# Reshaping a minibinder for a Roseateles PEP-CTERM protein

The target, a PEP-CTERM protein-sorting domain-containing protein from Roseateles: MNFRLLALSALLGLSSAASLAAPVTTVDFSDFSANTLRKAVKSVTEEGFTVSNDCANIKSGRKPLETCLMSDASGRGNKRNVFAYNVFNASTTTLAREDGHSFNFESIDLDEYLNLPSSVFSDYSIDFSFSYADGSHAKKTVQLDRRTGFQTFQLNERNLLNASWISSKSVYFDNLKTSNVPEPASLALTLLALGGLAYSRRNSKRA

The starting 70-residue minibinder: MTLEELGDEIIKQMPDINKDKLMKKIKDNAKKVKKEQGVKGGKITKKVMKKVAEDISKGIFLNPDKEFYN

Structure prediction before any mutation:
Amino acid sequence: MNFRLLALSALLGLSSAASLAAPVTTVDFSDFSANTLRKAVKSVTEEGFTVSNDCANIKSGRKPLETCLMSDASGRGNKRNVFAYNVFNASTTTLAREDGHSFNFESIDLDEYLNLPSSVFSDYSIDFSFSYADGSHAKKTVQLDRRTGFQTFQLNERNLLNASWISSKSVYFDNLKTSNVPEPASLALTLLALGGLAYSRRNSKRA
Amino acid sequence: MTLEELGDEIIKQMPDINKDKLMKKIKDNAKKVKKEQGVKGGKITKKVMKKVAEDISKGIFLNPDKEFYN
Repeated sequence: MNFRLLALSALLGLSSAASLAAPVTTVDFSDFSANTLRKAVKSVTEEGFTVSNDCANIKSGRKPLETCLMSDASGRGNKRNVFAYNVFNASTTTLAREDGHSFNFESIDLDEYLNLPSSVFSDYSIDFSFSYADGSHAKKTVQLDRRTGFQTFQLNERNLLNASWISSKSVYFDNLKTSNVPEPASLALTLLALGGLAYSRRNSKRA
Repeated sequence: MTLEELGDEIIKQMPDINKDKLMKKIKDNAKKVKKEQGVKGGKITKKVMKKVAEDISKGIFLNPDKEFYN
């Protein structure tokens, strides 16, 4: 048996466990949906995240709307679901941490607000935009499946300041799954702990 | 697909919508679309149905509370 290989394996195991164990926070709008029946709002804050919609170019007839996030009964059982008013990619919904720190965006559930036959209704297109903490940007487009029922989209986007999406029509969104980016102070404490172990090993040799 | 079938499909998916209000909006919009497209008579063509579905769903997507709910 090789003690150096065992020590290296234990160290790698610790590092692997740390990199895999980012806690997931789920924004499911349960407080908003339970307490707000068919009243549109500008934003919802739950679990330390704010989901907001800019209501840009959203009108009812000639009247501009000022609030575009809403929950209603979705015909998907007894659960209310959250959507943003949208047609022709007009309004933008944005996810960000309430405290302005960066986050990872793991997945989102999306569902067509209304499905009609393709002979009378076009497909749903969802355009994501990601703004990263380093100042870079990326985009991604998804299509919904024209079946009533949530689809989960794995995004696996890391180190975002915010994520936004625009849809060709109103969509339900739910179960926004996020995780934290390690803070520099936590990294510094980990390095201090590792340094303390190395220093202790040096002292034991002298002793 | 008929205008009644369009309304029934919408209500199936959105049960809080008032069917009588929805059907009034559908029928009024169909009259408007027929006039705009030069369609005579009571027959609902595919072109008319598509425009009605688009117009009605746009209203639902944008401000459903005042126009369609109880």

The site consisted mostly of loops rich in nonpolar side chains. The binder's first helix lay against target L114 and L116, its third helix covered target Y113, V120 and F121, and its loops reached target R38.

All structures and outcomes here were computed, not measured. Each step was compared with the template, the best design so far.

## Step 1: E9M/D16T/M49V/L62V

Binder E9 touched target L116, D16 paired with target R38, M49 met target V120, and L62 grazed the surface. The prediction was a worse binder.

V62 reached target M70 and Y85, but the pose shifted, the salt bridge disappeared and the shorter V49 scarcely reached target V120. Those losses probably outweighed the gain.

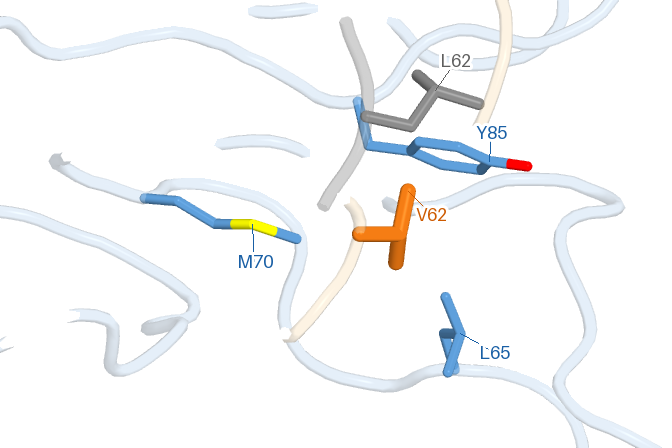
L62V near target L65, M70 and Y85, with the old side chain gray, the new one orange and target residues blue. In every panel, a dashed line is a polar contact in that particular model; the description keeps to bonds found in a majority of the models.

## Step 2: Q13I/D16K/E54N/Y69R

Binder Q13 hydrogen-bonded to the backbone of target N115, D16 and Y69 engaged target R38, and E54 skimmed target V120. The computed call on binding was strongly unfavorable.

No reliable pose emerged. Isoleucine's side chain cannot hydrogen-bond, and two new positive charges may have repelled target R38.

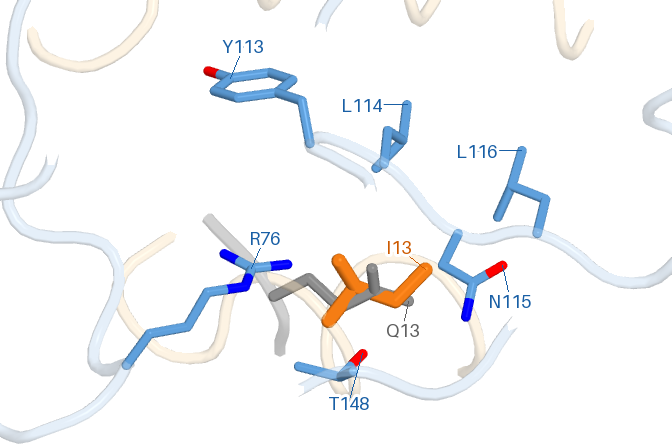
Q13I beside target L114, N115 and T148.

## Step 3: Q13H/I60R/F61M/N63Q

Binder Q13 lay against target L114 and N115, I60 and F61 shared target Y113, and N63 brushed target S60. Predicted engagement was greatly reduced.

The binder shifted, leaving H13 and R60 with glancing contacts and M61 with nothing steady. Losing both the backbone hydrogen bond and the nonpolar cover on target Y113 likely hurt.

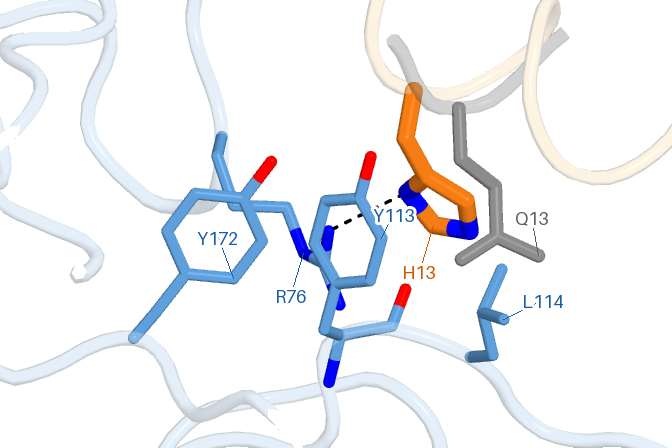
Q13H among target R76, Y113, L114 and Y172.

## Step 4: M49F/S57F/K58I/L62E

Binder M49 and S57 rested on target V120 and F121 respectively, while K58 and L62 made only light contact. With these changes, the binder was expected to underperform the template.

F57 added target F88 and L114 as partners, but binder I60 left target Y113. The bulky rings may have forced the accompanying shift in pose.

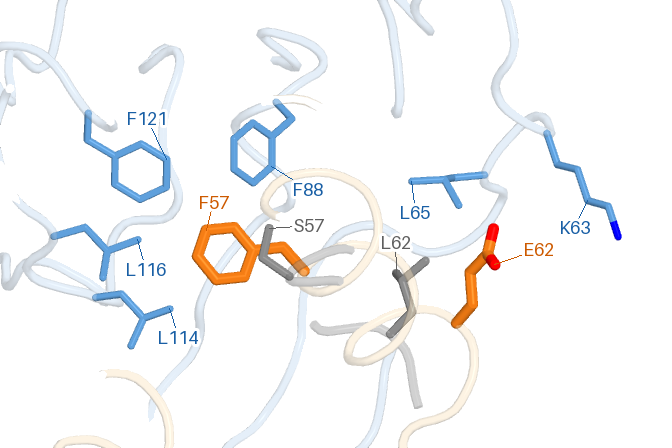
S57F/L62E with target L65, F88, L114 and F121.

## Step 5: P15E/F61L/L62I/K66M

Binder F61 touched target Y113 and S170, L62 sat loosely, and P15 and K66 had no steady partners. The result was essentially no change in predicted binding, so the template stayed.

L61 kept target Y113, and I62 settled against target L65, V87 and F88. Target R38 gained a hydrogen bond to binder E15's backbone but lost its salt bridge to binder D16. Gains and losses plausibly cancelled.

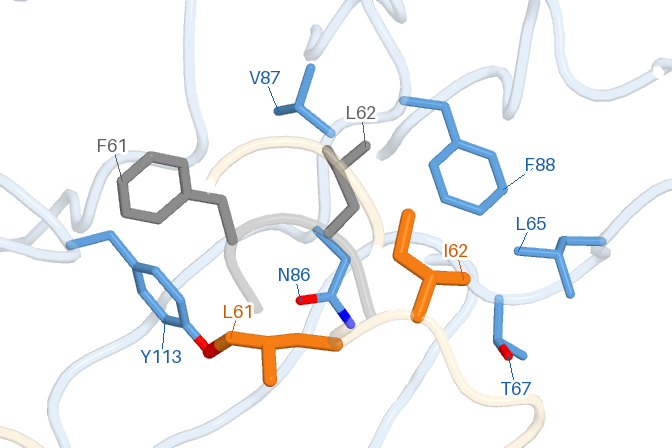
F61L/L62I near target L65, V87, F88 and Y113.

## Step 6: E9D/K50Q/A53S/D65E

Binder E9 leaned on target L116, K50 and A53 met target V120, and D65 had no lasting contact. Evaluated for binding, the set drew an unfavorable prediction.

Q50 gained a hydrogen bond to target S119's backbone, but the shorter D9 nearly lost target L116. S53 also put a hydroxyl against nonpolar target V120, possibly a poor match.

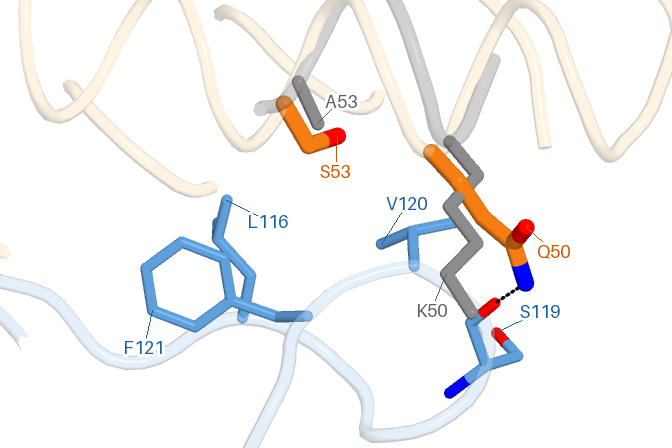
A53S/K50Q beside target S119, V120 and F121.

## Step 7: M49I/F61E/L62K/D65T

Binder M49 contacted target V120 and F61 contacted target Y113 and S170, while L62 and D65 touched little or nothing. Modelled engagement fell relative to the template.

I49 kept its partner, and E61 hydrogen-bonded to target S170. That bond may not have repaid the cost of stripping water from a charge beside target Y85 and Y113.

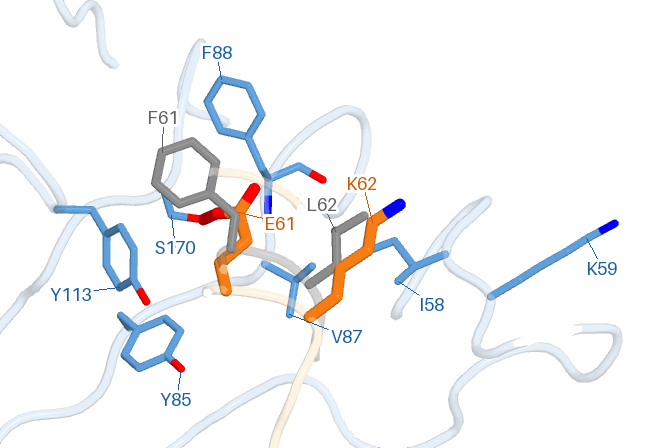
F61E/L62K with target Y85, V87, Y113 and S170.

## Step 8: Q13Y/M14K/D16I/S57L

Binder Q13 and M14 together covered target Y113 through N115, D16 paired with target R38, and S57 met target F121. This variant was expected to fall far short of the template.

It could not be placed with confidence. Removing glutamine's amide and putting a charge against a nonpolar patch were both plausible causes.

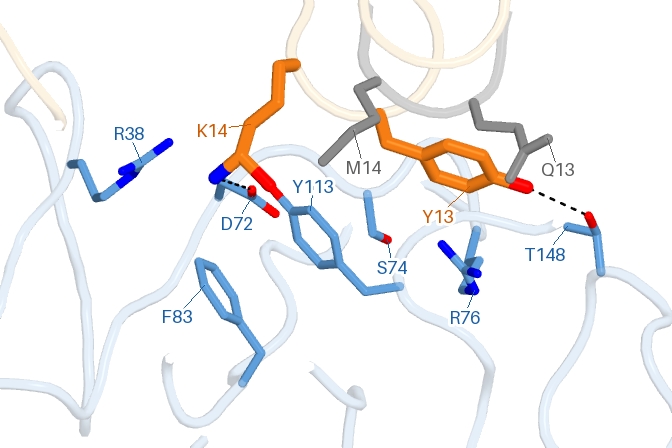
Q13Y/M14K near target D72, R76, F83 and Y113.

## Step 9: L6D/M14G/D65E/K66H

Binder L6 covered target L116 and M14 covered target Y113 and L114, while D65 and K66 lacked stable contacts. The forecast was a far worse binder.

The pose was uncertain. Trading two hydrophobic side chains for aspartate and glycine probably undermined the contact with this target loop.

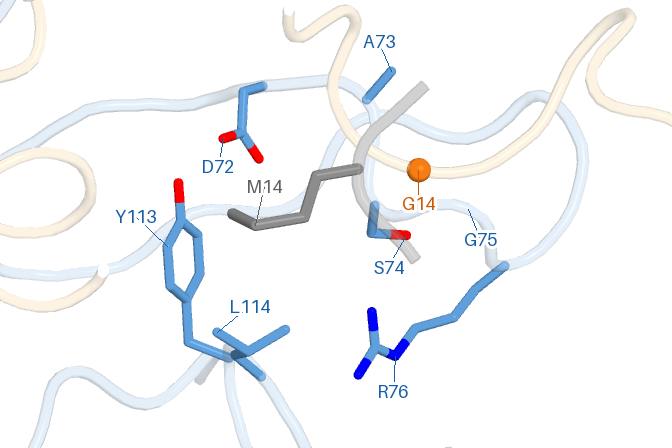
M14G, overlaid on the earlier pose, near target Y113 and L114.

## Step 10: P15W/F61V/L62D/N70E

Binder F61 sat on target Y113 and S170, L62 grazed target L65 and its neighbors, and P15 and N70 had no firm partners. The computed verdict on binding was unfavorable.

W15 found target G75, and V61 touched target Y85 and Y113. D62 only skimmed target L65, where a charge seemed ill suited, but the contacts gave no clear explanation.

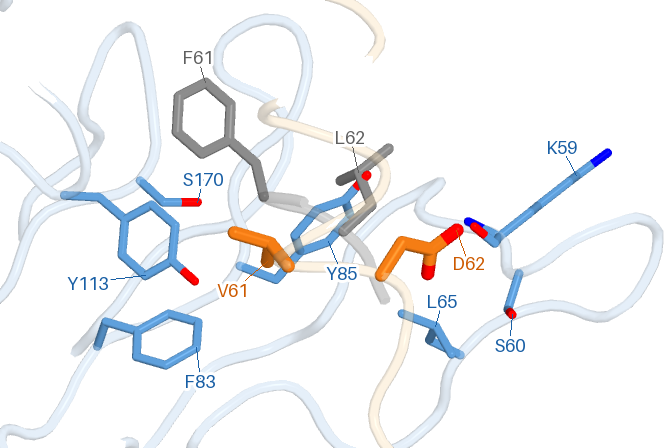
F61V/L62D beside target L65, Y85 and Y113.

## Step 11: E54D/F61R/D65L/Y69L

Binder F61 met target Y113 and S170, Y69 met target R38, and E54 and D65 were peripheral. Predicted engagement dropped sharply.

R61 hydrogen-bonded to target S170 and the target N86 backbone, but binder D16 and L69 both let go of target R38. That loss, or a charge lodged against the target's tyrosines, may have been responsible.

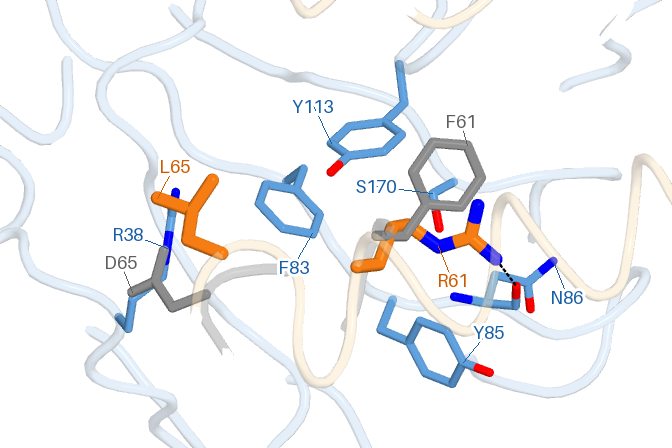
F61R/D65L with target R38, Y85, N86, Y113 and S170.

## Step 12: K46L/M49L/K58E/F61A

Binder K46 had no steady partner, M49 touched target V120, K58 brushed target V87, and F61 rested on target Y113 and S170. With these changes, the design was predicted to outbind the template, and replaced it.

A61 fitted against target Y85 and Y113, E58 against target V87, and L49 against target V120, which L46 grazed. Target R38 exchanged binder D16 for D65 as its salt-bridge partner. Small, helix-friendly alanine may have seated the helix better, though no change was tested alone.

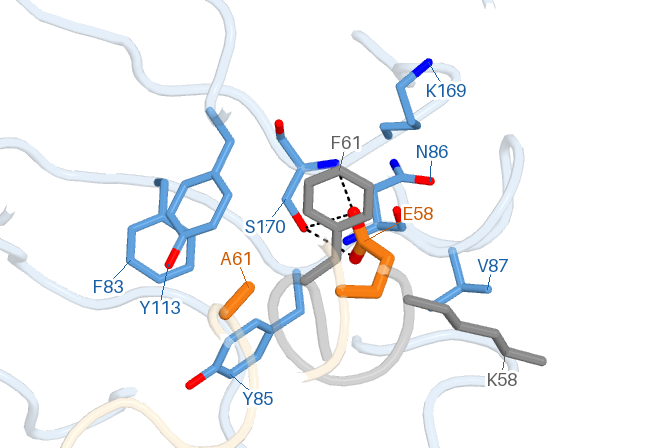
F61A/K58E near target Y85, V87 and Y113.

## Step 13: I10L/K50R/A61G/D65G

Binder I10 touched target L114, K50 met target V120, A61 met target Y85 and Y113, and D65 paired with target R38. The model indicated a worse binder.

Despite new polar contacts elsewhere, G61 hardly reached the tyrosines and G65 lost its salt bridge. Two glycines probably also loosened the helix.

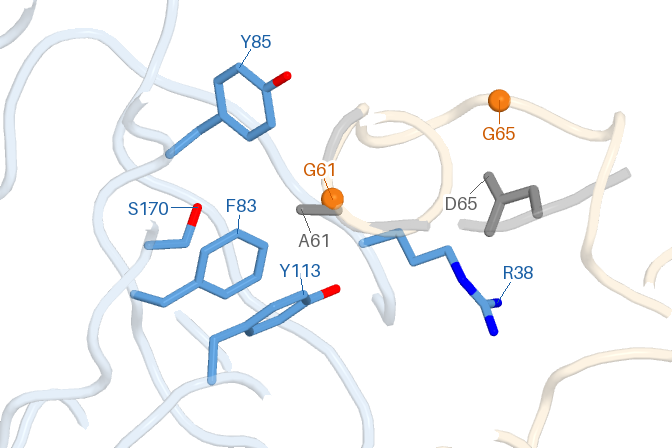
A61G/D65G with target R38, Y85 and Y113.

## Step 14: I11L/D16E/P64K/Y69K

Binder P64 contacted target R38 and M70, Y69 also touched target R38, and I11 and D16 had no stable partners. The computed call on binding was favorable, and all four changes entered the template.

K64 formed a salt bridge with target D72, E16 brushed target A73 through G75, and L11 and K69 made no steady contact. The new charge pair may have outweighed losses that included binder E54's hydrogen bonds to target S122. Removing proline could also have steadied the helix.

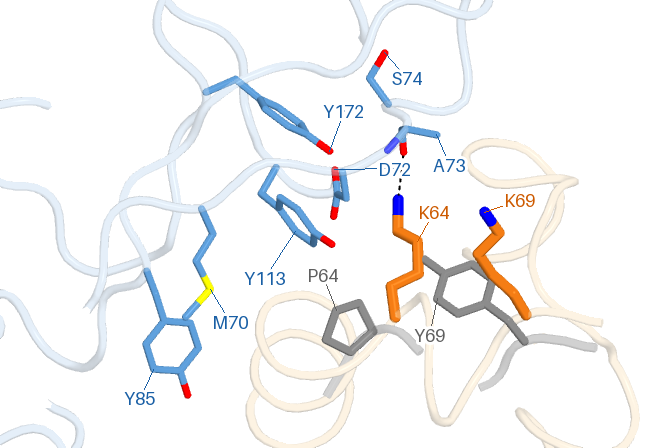
P64K/Y69K beside target M70, D72 and Y85.

## Step 15: K50R/E58K/K64G/D65K

Binder K50 touched target V120, E58 lay on target Y85 and V87, K64 paired with target D72, and D65 was now unpartnered. Predicted engagement was reduced.

R50 and K65 gained hydrogen bonds to the target backbone, but G64 gave up the salt bridge, K58 lost target Y85, and K65 approached positively charged target R76. Poorer charge matching was a likely cause.

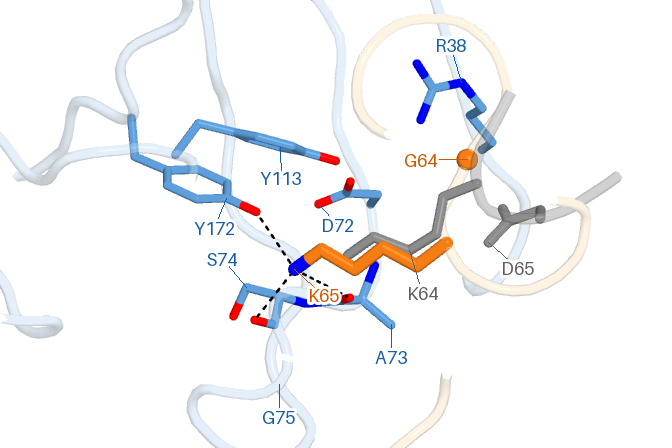
D65K/K64G near target D72, A73, S74 and Y172.

## What this target wants

The best design combined K46L/M49L/K58E/F61A with I11L/D16E/P64K/Y69K: MTLEELGDEILKQMPEINKDKLMKKIKDNAKKVKKEQGVKGGKITLKVLKKVAEDISEGIALNKDKEFKN

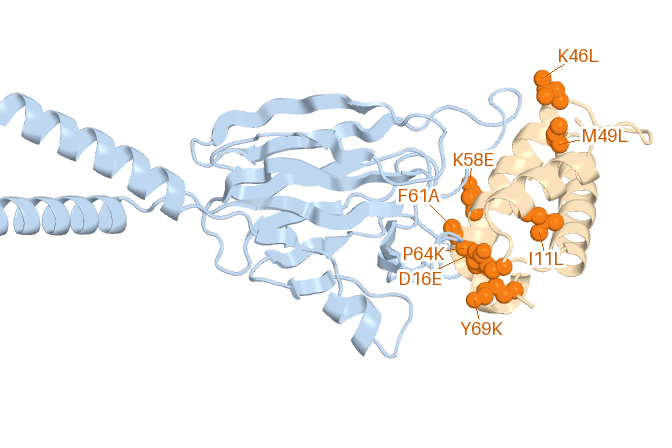
The final complex, with the target pale blue, the binder pale orange and changed side chains as orange spheres.

This design was predicted to bind far better than the start, through a confidently modelled interface. Because changes came in groups, the lessons for single positions remain inferences.

The predictions favored hydrophobic binder L6 and M14 against the target's Y113 to L116 stretch, with binder Q13's amide bonding to target N115 and T148. On the third helix, they favored binder L49, K50 and small A53 and S57 over target V120 and F121. Nonpolar binder I60, A61 and L62 covered target Y113, Y85 and L65, flanked by binder E58 on target V87 and a positive K64 opposite target D72.

The predictions disfavored sets that replaced binder Q13 or M14, put a charge at binder position 61 or 62, enlarged binder S57, or added glycine to the third helix. Extra hydrogen bonds did not rescue variants that gave up nonpolar fit or charge matching.